Engineer: An arginine stands out at one end of this site, beside a stretch of hydrophobic side chains. It belongs to an iron dependent repressor metal binding and dimerisation domain-containing protein from a Thermoplasmatota archaeon.

The target sequence is: MCKGDLTKRDREHMITIFLLGGLENPVGPSKLATRRGMSRAGALQKMKRLEEYGVGEYMPKKGLKINCRGKEIIENEILRHHVVENFFQKSLGMGFEEACEESSKLSSEMSERMIELINSSYGDDISCECGLCLDPPFAPEDLKECHWCKQLFEEGDNDR

The starting design, a 64-residue minibinder, is: MSKKKIKETIRLFLKLLIDLLEELEEAEGDDDNEEDIESTMRVAKRLIKLLIKFLKKFKEEKNQ

Predicted structure:
Amino acid sequence: MCKGDLTKRDREHMITIFLLGGLENPVGPSKLATRRGMSRAGALQKMKRLEEYGVGEYMPKKGLKINCRGKEIIENEILRHHVVENFFQKSLGMGFEEACEESSKLSSEMSERMIELINSSYGDDISCECGLCLDPPFAPEDLKECHWCKQLFEEGDNDR
Amino acid sequence: MSKKKIKETIRLFLKLLIDLLEELEEAEGDDDNEEDIESTMRVAKRLIKLLIKFLKKFKEEKNQ
């Protein structure tokens, strides 16, 4: 029995795995560990947790491959983040980096109802300064241009 | 910044806060989940904080 829901941190790890090509091929724990700045053992434990939740399959010696359910969760997380970020930039006049940081704190705790209310307030006038189209499906190569996704992909490269 | 944009922004904040009130009312059953209430209150606090920051920023820009 799973002891809890996917956390915000879990979903961030899923995004990183997706960016490493995890929908097409298994991603090993060492690659995740490097990108997210964690131990290999911690990355393995996280990948096993993701498998238990049902968002991927862990293949011995190869790693975790994200399944269709995992892809949907990842795309929803990316959409939520950018909908809220767009609100902060366009309506509140926040700078790009501030909007990204504030959205990362808030969007994961907002209900789907709240996200849709924000999204519908802009109709077809949706854009992000990172150039990402706010309409899935998202290609991994396009997401690496996204400021937030890039930070998640390079977290392990920060300060030593 | 236009008065129309300011009104639209304030209106959106009010809609979000009303939606949070509705979420609290839905959670008030006999066996309400305390974490859901706490999460809703955290979101409400952040939204109010952002609204106040927005109003202060607009006031500063209007003063030069």
């Amino acid at each position: 029995m799973c002891k809890g829901d996917l956390t915000k941190r879990d979903r961030e790890h899923m995004i990183t795995i997706f960016l490493l090509g995890g929908l097409e091929n298994p991603v090993g724990p060492s690659k995740l560990a490097t990108r997210r700045g964690m131990s290999r053992a911690g990355a393995l434990q996280k990948m096993k947790r993701l498998e238990e939740y049902g968002v991927g399959e862990y293949m011995p010696k190869k790693g975790l491959k994200i399944n269709c359910r995992g892809k949907e969760i990842i795309e929803n997380e990316i959409l939520r983040h950018h909908v809220v970020e767009n609100f902060f930039q366009k309506s509140l006049g926040m700078g790009f980096e501030e909007a990204c940081e504030e959205s990362s704190k808030l969007s994961s705790e907002m209900s789907e109802r709240m996200i849709e209310l924000i999204n519908s307030s802009y109709g077809d006038d949706i854009s992000c300064e990172c150039g990402l189209c706010l309409d899935p499906p998202f290609a991994p190569e396009d997401l690496k241009e996204c400021h937030w996704c890039k930070q998640l992909f390079e977290e392990g490269d920060n300060d030593r | 910044m236009s008065k129309k944009k300011i009104k639209e922004t304030i209106r959106l904040f009010l809609k979000l806060l009303i939606d949070l009130l509705e979420e609290l009312e839905e959670a008030e059953g006999d066996d309400d989940n305390e974490e859901d209430i706490e999460s809703t209150m955290r979101v409400a606090k952040r939204l109010i904080k952002l609204l106040i920051k927005f109003l202060k920023k607009f006031k500063e820009e209007k003063n030069q």

How do they meet?

Analyst: The structures are computed, and every verdict on binding is a prediction from a modelled interface, not a measurement. The binder presents two helices. The first runs past the target's Phe87, Met114 and that arginine, Arg113, while the second faces Phe88, Glu98, Leu106 and Glu109. Every residue we discuss from 87 upward is the target's, and lower numbers are the binder's. Each step mutates the parent, the best design so far.

Engineer: How does glutamate in place of Lys3, early in the first helix, change affinity?

Analyst: It probably leaves it unchanged. Neither side chain keeps steady contact with the target, which may be why reversing the charge matters little. Thr9 loses its hydrogen bond to the Ser91 backbone at no evident cost. The parent stays.

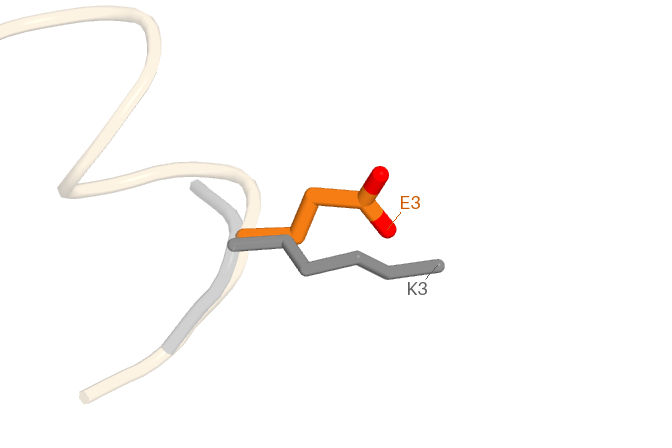
Glutamate in place of Lys3, with the old side chain gray and the new one orange; target residues, blue in the close-ups, are too distant to appear here. Here and below, any dashes link polar atoms that lie close in one sampled model; the text goes by what most predictions agree on, which may be fewer bonds.

Engineer: Do leucine in place of Val43 and arginine in place of Lys57, both in the second helix, disrupt association?

Analyst: Yes, association is predicted to suffer, so neither is kept. Leu43 still touches Met114 but trades Leu106 and Glu109 for Met110. Arg57 hydrogen-bonds to the backbone of Leu92 instead of Gly93 and adds a salt bridge to Glu98. Meanwhile Arg42 loses its bridge to Glu109, and Thr9 leaves Ser91. This step alone can't divide the blame.

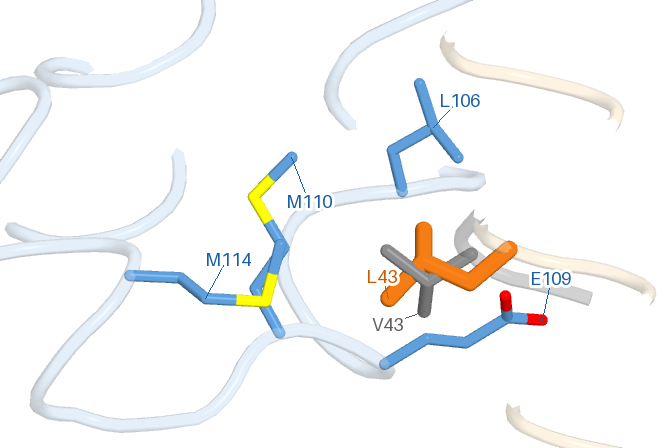
Leucine in place of Val43, with the target's Leu106, Glu109, Met110 and Met114.

Engineer: Does asparagine in place of Asp19, in the first helix, favour binding or disfavour it?

Analyst: The prediction favours it, and this becomes the parent. Aspartate forms a salt bridge with Arg113, whereas asparagine hydrogen-bonds to it and settles against Met114 and Leu117. A neutral amide costs less to strip of water than a carboxylate, so it plausibly suits this border between charged and hydrophobic surface. In the new parent, Glu23 and Glu26 both pair with Arg113.

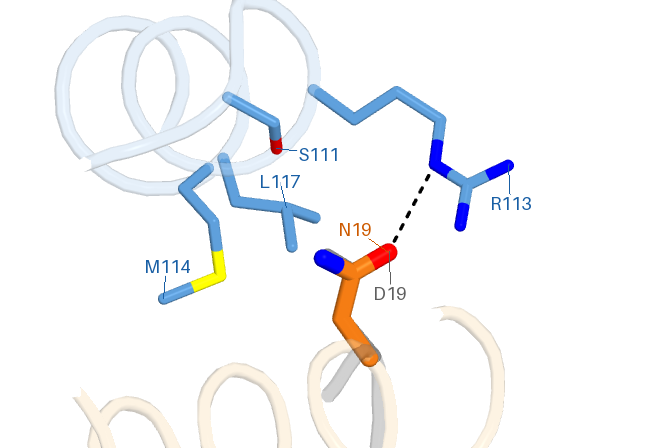
Asparagine in place of Asp19, with the target's Ser111, Arg113, Met114 and Leu117.

Engineer: Further along that helix, does a variant with proline in place of Glu22 and aspartate in place of Glu23 show enhanced affinity?

Analyst: No, predicted affinity is greatly diminished, and the parent stands. Glu22 only grazes Arg113, but Glu23 both bridges to it and hydrogen-bonds to Ser111. Neither replacement holds a steady contact. Aspartate may be too short and proline may distort the helix, but the two effects can't be separated here.

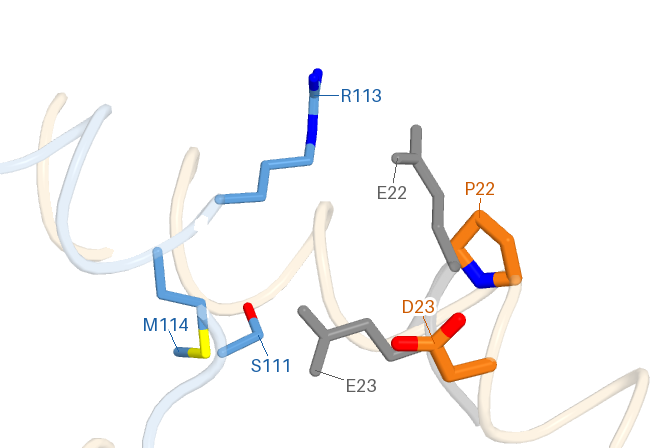
Proline in place of Glu22 and aspartate in place of Glu23, with the target's Ser111, Arg113 and Met114.

Engineer: Is binding impaired by histidine in place of Lys5, near the start of the first helix?

Analyst: No, it's preserved in the model, though with no gain to carry forward. Lysine hydrogen-bonds to the Lys90 backbone, while histidine bonds to the Ser91 backbone and rests against that residue. One backbone partner seems about as good as the other. Glu22 also takes over Glu23's bridge to Arg113.

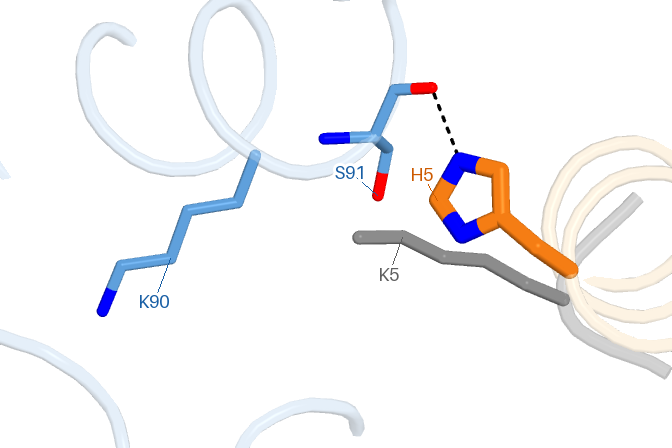
Histidine in place of Lys5, with the target's Lys90 and Ser91.

Engineer: Does proline in place of Glu23, on its own, improve binding?

Analyst: No, it makes predicted binding much worse and is dropped. The links from this position to Ser111 and Arg113 vanish, as does Glu26's bridge to Arg113. New contacts elsewhere, such as Leu12 with Ile118, don't compensate. Proline has neither a polar tip nor a backbone amide hydrogen, so it probably costs both the polar contacts and some helix stability.

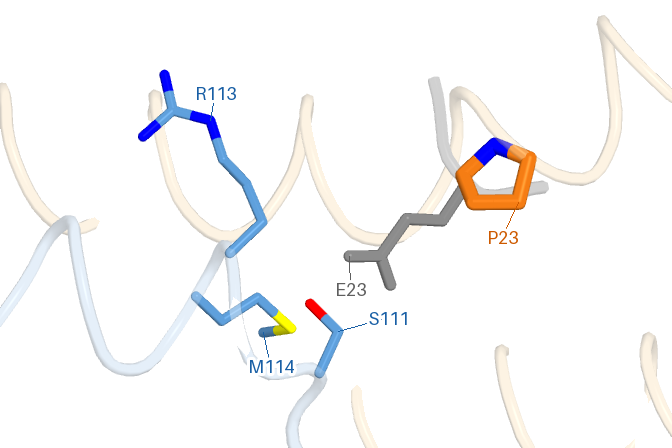
Proline in place of Glu23, with the target's Ser111, Arg113 and Met114.

Engineer: How do methionine in place of Leu12 and glutamine in place of Glu23, both in the first helix, change affinity?

Analyst: They probably lower it, so we keep the parent. Met12 stays against Phe87 and exchanges Ser121 for Ile118. Gln23 retains the hydrogen bond to Ser111 but, being neutral, can't form the salt bridge with Arg113. The missing charge is a reasonable suspect, although the methionine could also contribute.

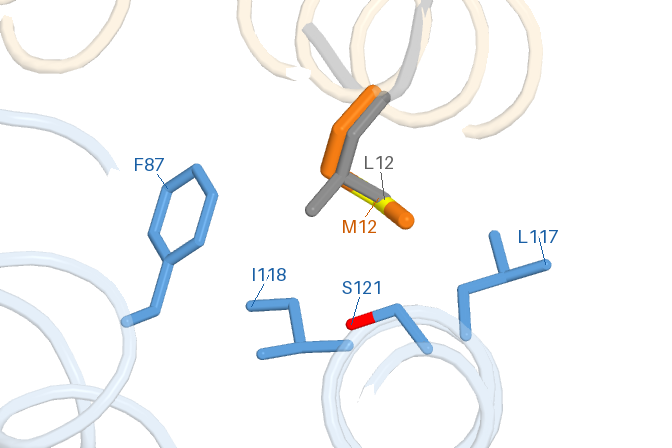
Methionine in place of Leu12, with the target's Phe87, Leu117, Ile118 and Ser121.

Engineer: Does lysine in place of Leu20, also in the first helix, disrupt association?

Analyst: Yes, severely, according to the prediction, and it isn't kept. Leucine lies against Met114. Lysine still touches that methionine and even adds a hydrogen bond to the Glu109 backbone. The likely trouble is that it brings a charge into a hydrophobic contact, where the hydrogen bond can't repay the loss of surrounding water.

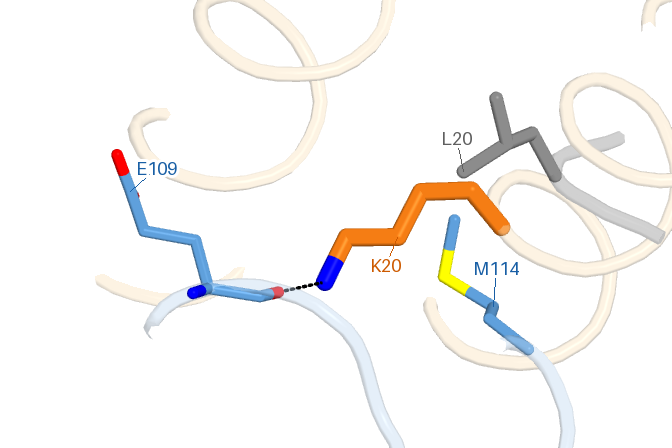
Lysine in place of Leu20, with the target's Glu109 and Met114.

Engineer: Does leucine in place of Val43, this time alone, favour binding or disfavour it?

Analyst: It disfavours it in the model, so valine stays. In this parent, valine sits against Leu106 and Glu109. Leucine keeps Leu106 and reaches Met110 and Met114, but leaves Glu109. The bridge from Arg42 to Glu109 disappears again, and Glu23's bridge to Arg113 goes too. I infer that the longer side chain shifts how the second helix sits, despite its extra hydrophobic contact.

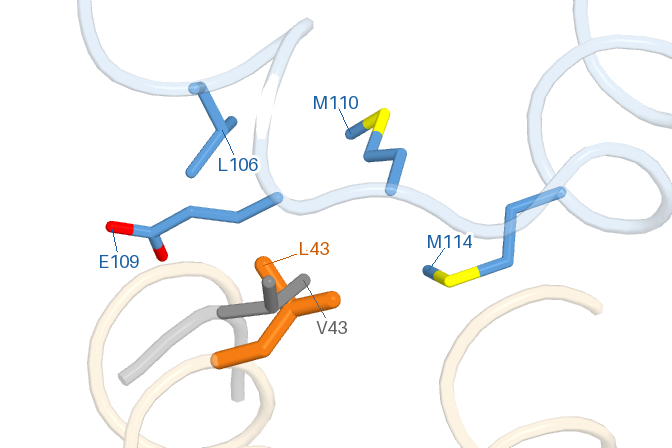
Leucine in place of Val43 as a single mutation, with the target's Leu106, Glu109, Met110 and Met114.

Engineer: With arginine in place of Phe54, late in the second helix, is affinity enhanced over the parent?

Analyst: No, predicted affinity is comparable, and the parent is unchanged. Both side chains lean on Leu92, so arginine's long aliphatic stem may stand in for the ring. Elsewhere, Lys57 loses its bond to the Gly93 backbone, Thr9 regains its bond to Ser91, Leu16 meets Phe87, and Glu22 replaces Glu23 in pairing with Arg113.

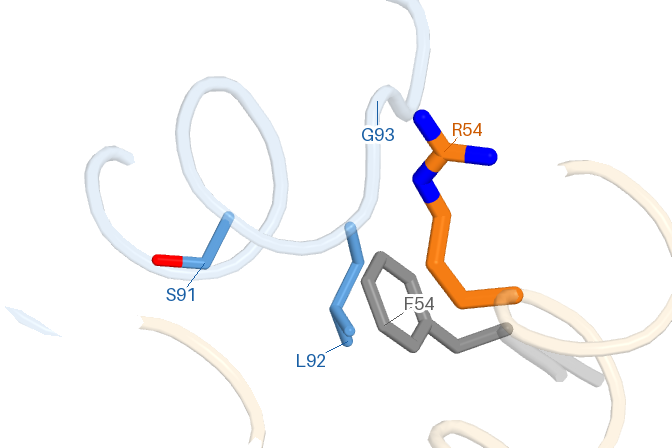
Arginine in place of Phe54, with the target's Ser91, Leu92 and Gly93.

Engineer: Is binding impaired by phenylalanine in place of the neighbouring Lys53?

Analyst: Yes, the model has it impaired, so lysine stays. Lys53 forms a salt bridge with Glu98, and phenylalanine gives that up to touch Met94. Glu23's bridge to Arg113 also lapses. The new hydrophobic contact seems a poor trade for a positive charge beside the target's glutamate.

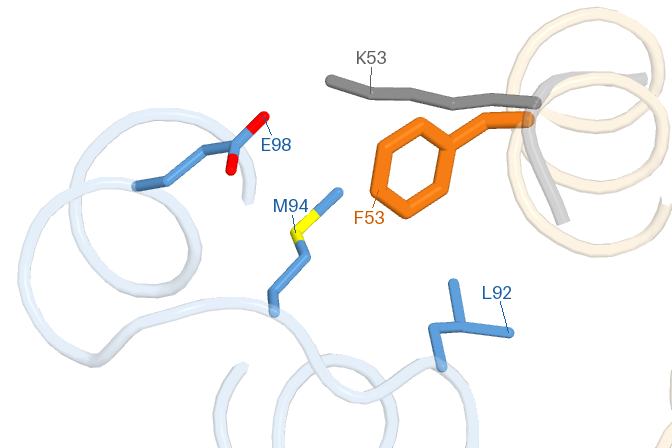
Phenylalanine in place of Lys53, with the target's Leu92, Met94 and Glu98.

Engineer: Do glycine in place of Glu23 and lysine in place of Val43, one in each helix, improve binding?

Analyst: No, the prediction is far worse, and both are discarded. The model can't place this binder reliably, so there are no new contacts to interpret. Glycine removes the side chain that serves Ser111 and Arg113, and lysine puts a long, charged group where valine meets Leu106. Either could be damaging.

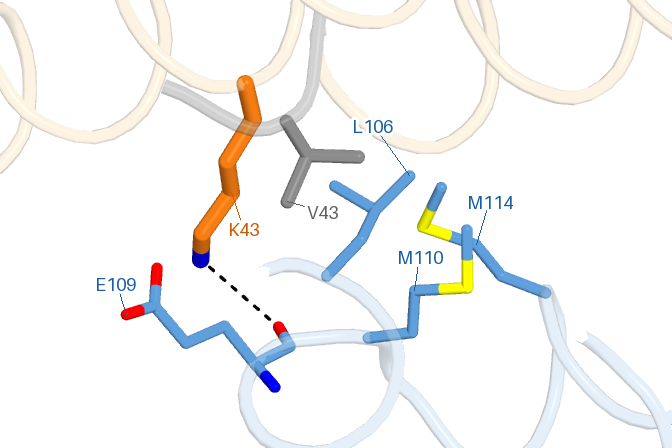
Lysine in place of Val43, with the target's Leu106, Glu109, Met110 and Met114.

Engineer: How does affinity change with tryptophan in place of both Glu23 and the second helix's Arg46?

Analyst: It probably falls steeply, and the parent stands. Again there is no trustworthy bound arrangement. In the parent, Arg46 pairs with Glu102 and lies along Lys105 and Leu106, despite sharing the lysine's charge. Bulky neutral rings can't reproduce the salt bridges of Arg46 or Glu23, but I can't say which mutation matters more.

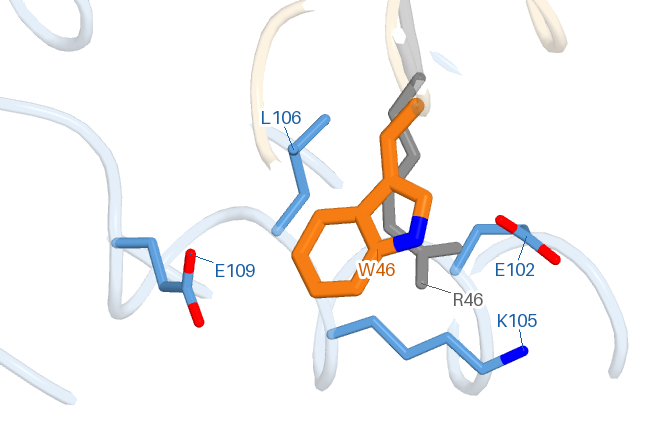
Tryptophan in place of Arg46, with the target's Glu102, Lys105, Leu106 and Glu109.

Engineer: Does isoleucine in place of Leu16, midway along the first helix, disrupt association?

Analyst: Yes, association is expected to weaken, so leucine is retained. It nestles among Met114, Leu117 and Ile118. Isoleucine swaps Leu117 for Phe87, while Val43 shifts from Leu106 to Met110. The contacts alone don't explain the drop. Branching nearer the backbone may fit less well, and it is somewhat less favourable in a helix.

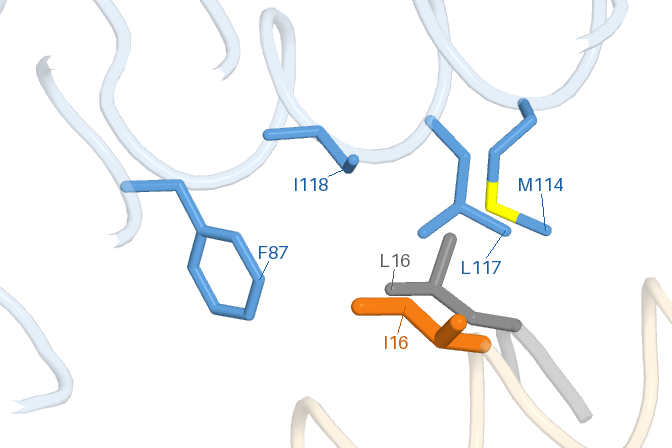
Isoleucine in place of Leu16, with the target's Phe87, Met114, Leu117 and Ile118.

Engineer: Does isoleucine in place of Glu22 favour binding or disfavour it?

Analyst: Neither, it seems from the prediction, so the parent stays. Glutamate only brushes Arg113, and isoleucine has no lasting contact, which suggests a peripheral position. Glu23's bridge to Arg113 also disappears without a clear penalty, so that bridge can't be the whole explanation of position 23.

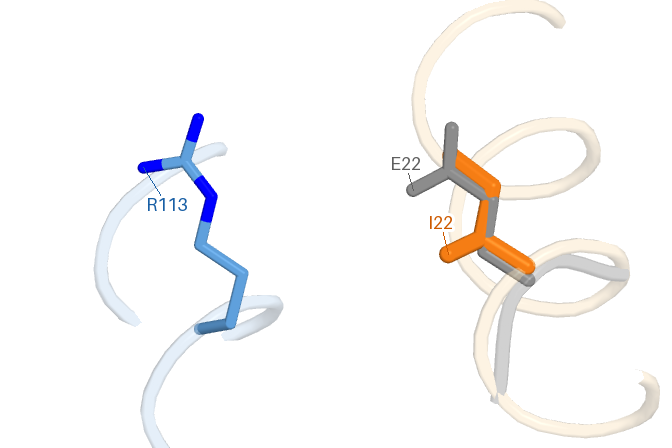
Isoleucine in place of Glu22, with the target's Arg113.

Engineer: Does the variant with tyrosine in place of Glu23 show enhanced affinity?

Analyst: No, computed affinity is sharply diminished, and glutamate stays. Tyrosine keeps neither the bond to Ser111 nor the bridge to Arg113, and Glu26 loses Arg113 as well, just as with proline. Since tyrosine lacks proline's backbone problem, the loss of this whole polar network looks like the shared cause.

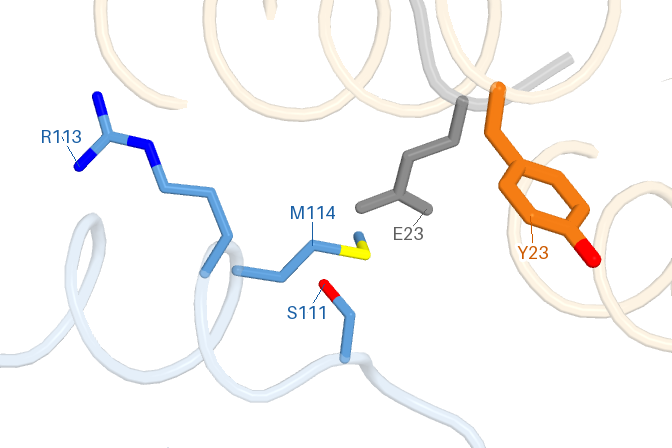
Tyrosine in place of Glu23, with the target's Ser111, Arg113 and Met114.

Engineer: Is binding impaired by phenylalanine in place of Leu12 together with tyrosine in place of Phe54?

Analyst: Not at all; it's predicted to be enhanced, and both mutations are kept. Phe12 retains leucine's contacts with Phe87 and Ser121 and extends to Leu117, Ile118 and Tyr122. Tyr54 still meets Leu92, now also touches Met94 and Glu98, and hydrogen-bonds to that glutamate, although Lys57 lets go of Gly93. The larger ring at 12 may fill a hydrophobic hollow, and the hydroxyl at 54 suits an acidic neighbour. Neither mutation appears alone, so the credit belongs to the pair.

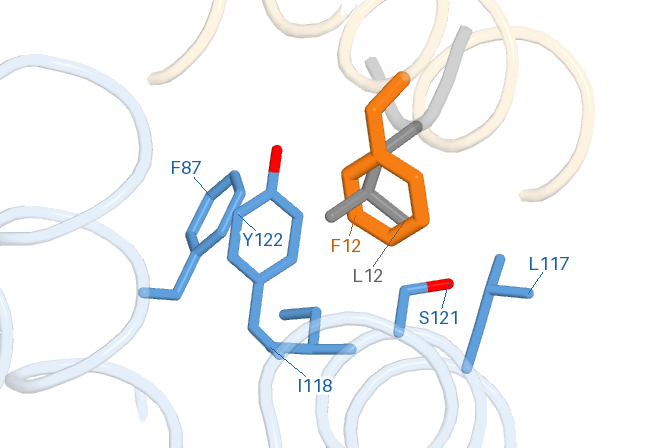
Phenylalanine in place of Leu12, with the target's Phe87, Leu117, Ile118, Ser121 and Tyr122.

Engineer: Which design is best overall?

Analyst: The one carrying Phe12, Asn19 and Tyr54. It is predicted to bind far better than the start, and its modelled interface is confident.

Its sequence is: MSKKKIKETIRFFLKLLINLLEELEEAEGDDDNEEDIESTMRVAKRLIKLLIKYLKKFKEEKNQ

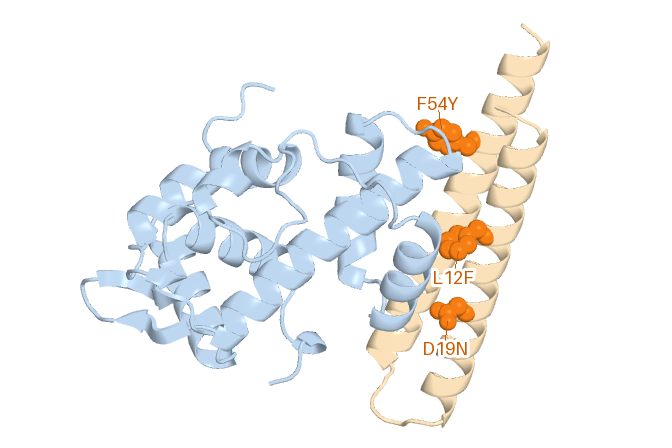
The final complex, with the target pale blue, the binder pale orange and the side chains that differ from the start as orange spheres.

Engineer: What does this target want from a binder?

Analyst: The predictions favour a hydrophobic face on the first helix, with Phe12, Phe13, Leu16 and Leu20 covering the target's Phe87, Leu92, Met114, Leu117 and Ile118. At its border they prefer neutral asparagine at 19, followed by glutamate at 23 to reach Ser111 and Arg113, supported by Glu26.

On the second helix they favour compact valine at 43 against Leu106, and lysine at 53 opposite Glu98. Arg42 and Arg46 meet the target's Glu109 and Glu102, though neither is mutated alone. Tyrosine at 54 is favoured in combination with Phe12. Positions 3, 5 and 22 tolerate glutamate, histidine and isoleucine respectively, as 54 does arginine.

The predictions argue against lysine at 20, isoleucine at 16, leucine at 43 and phenylalanine at 53. Above all, they argue against replacing Glu23, since every variant that does so is predicted to bind worse.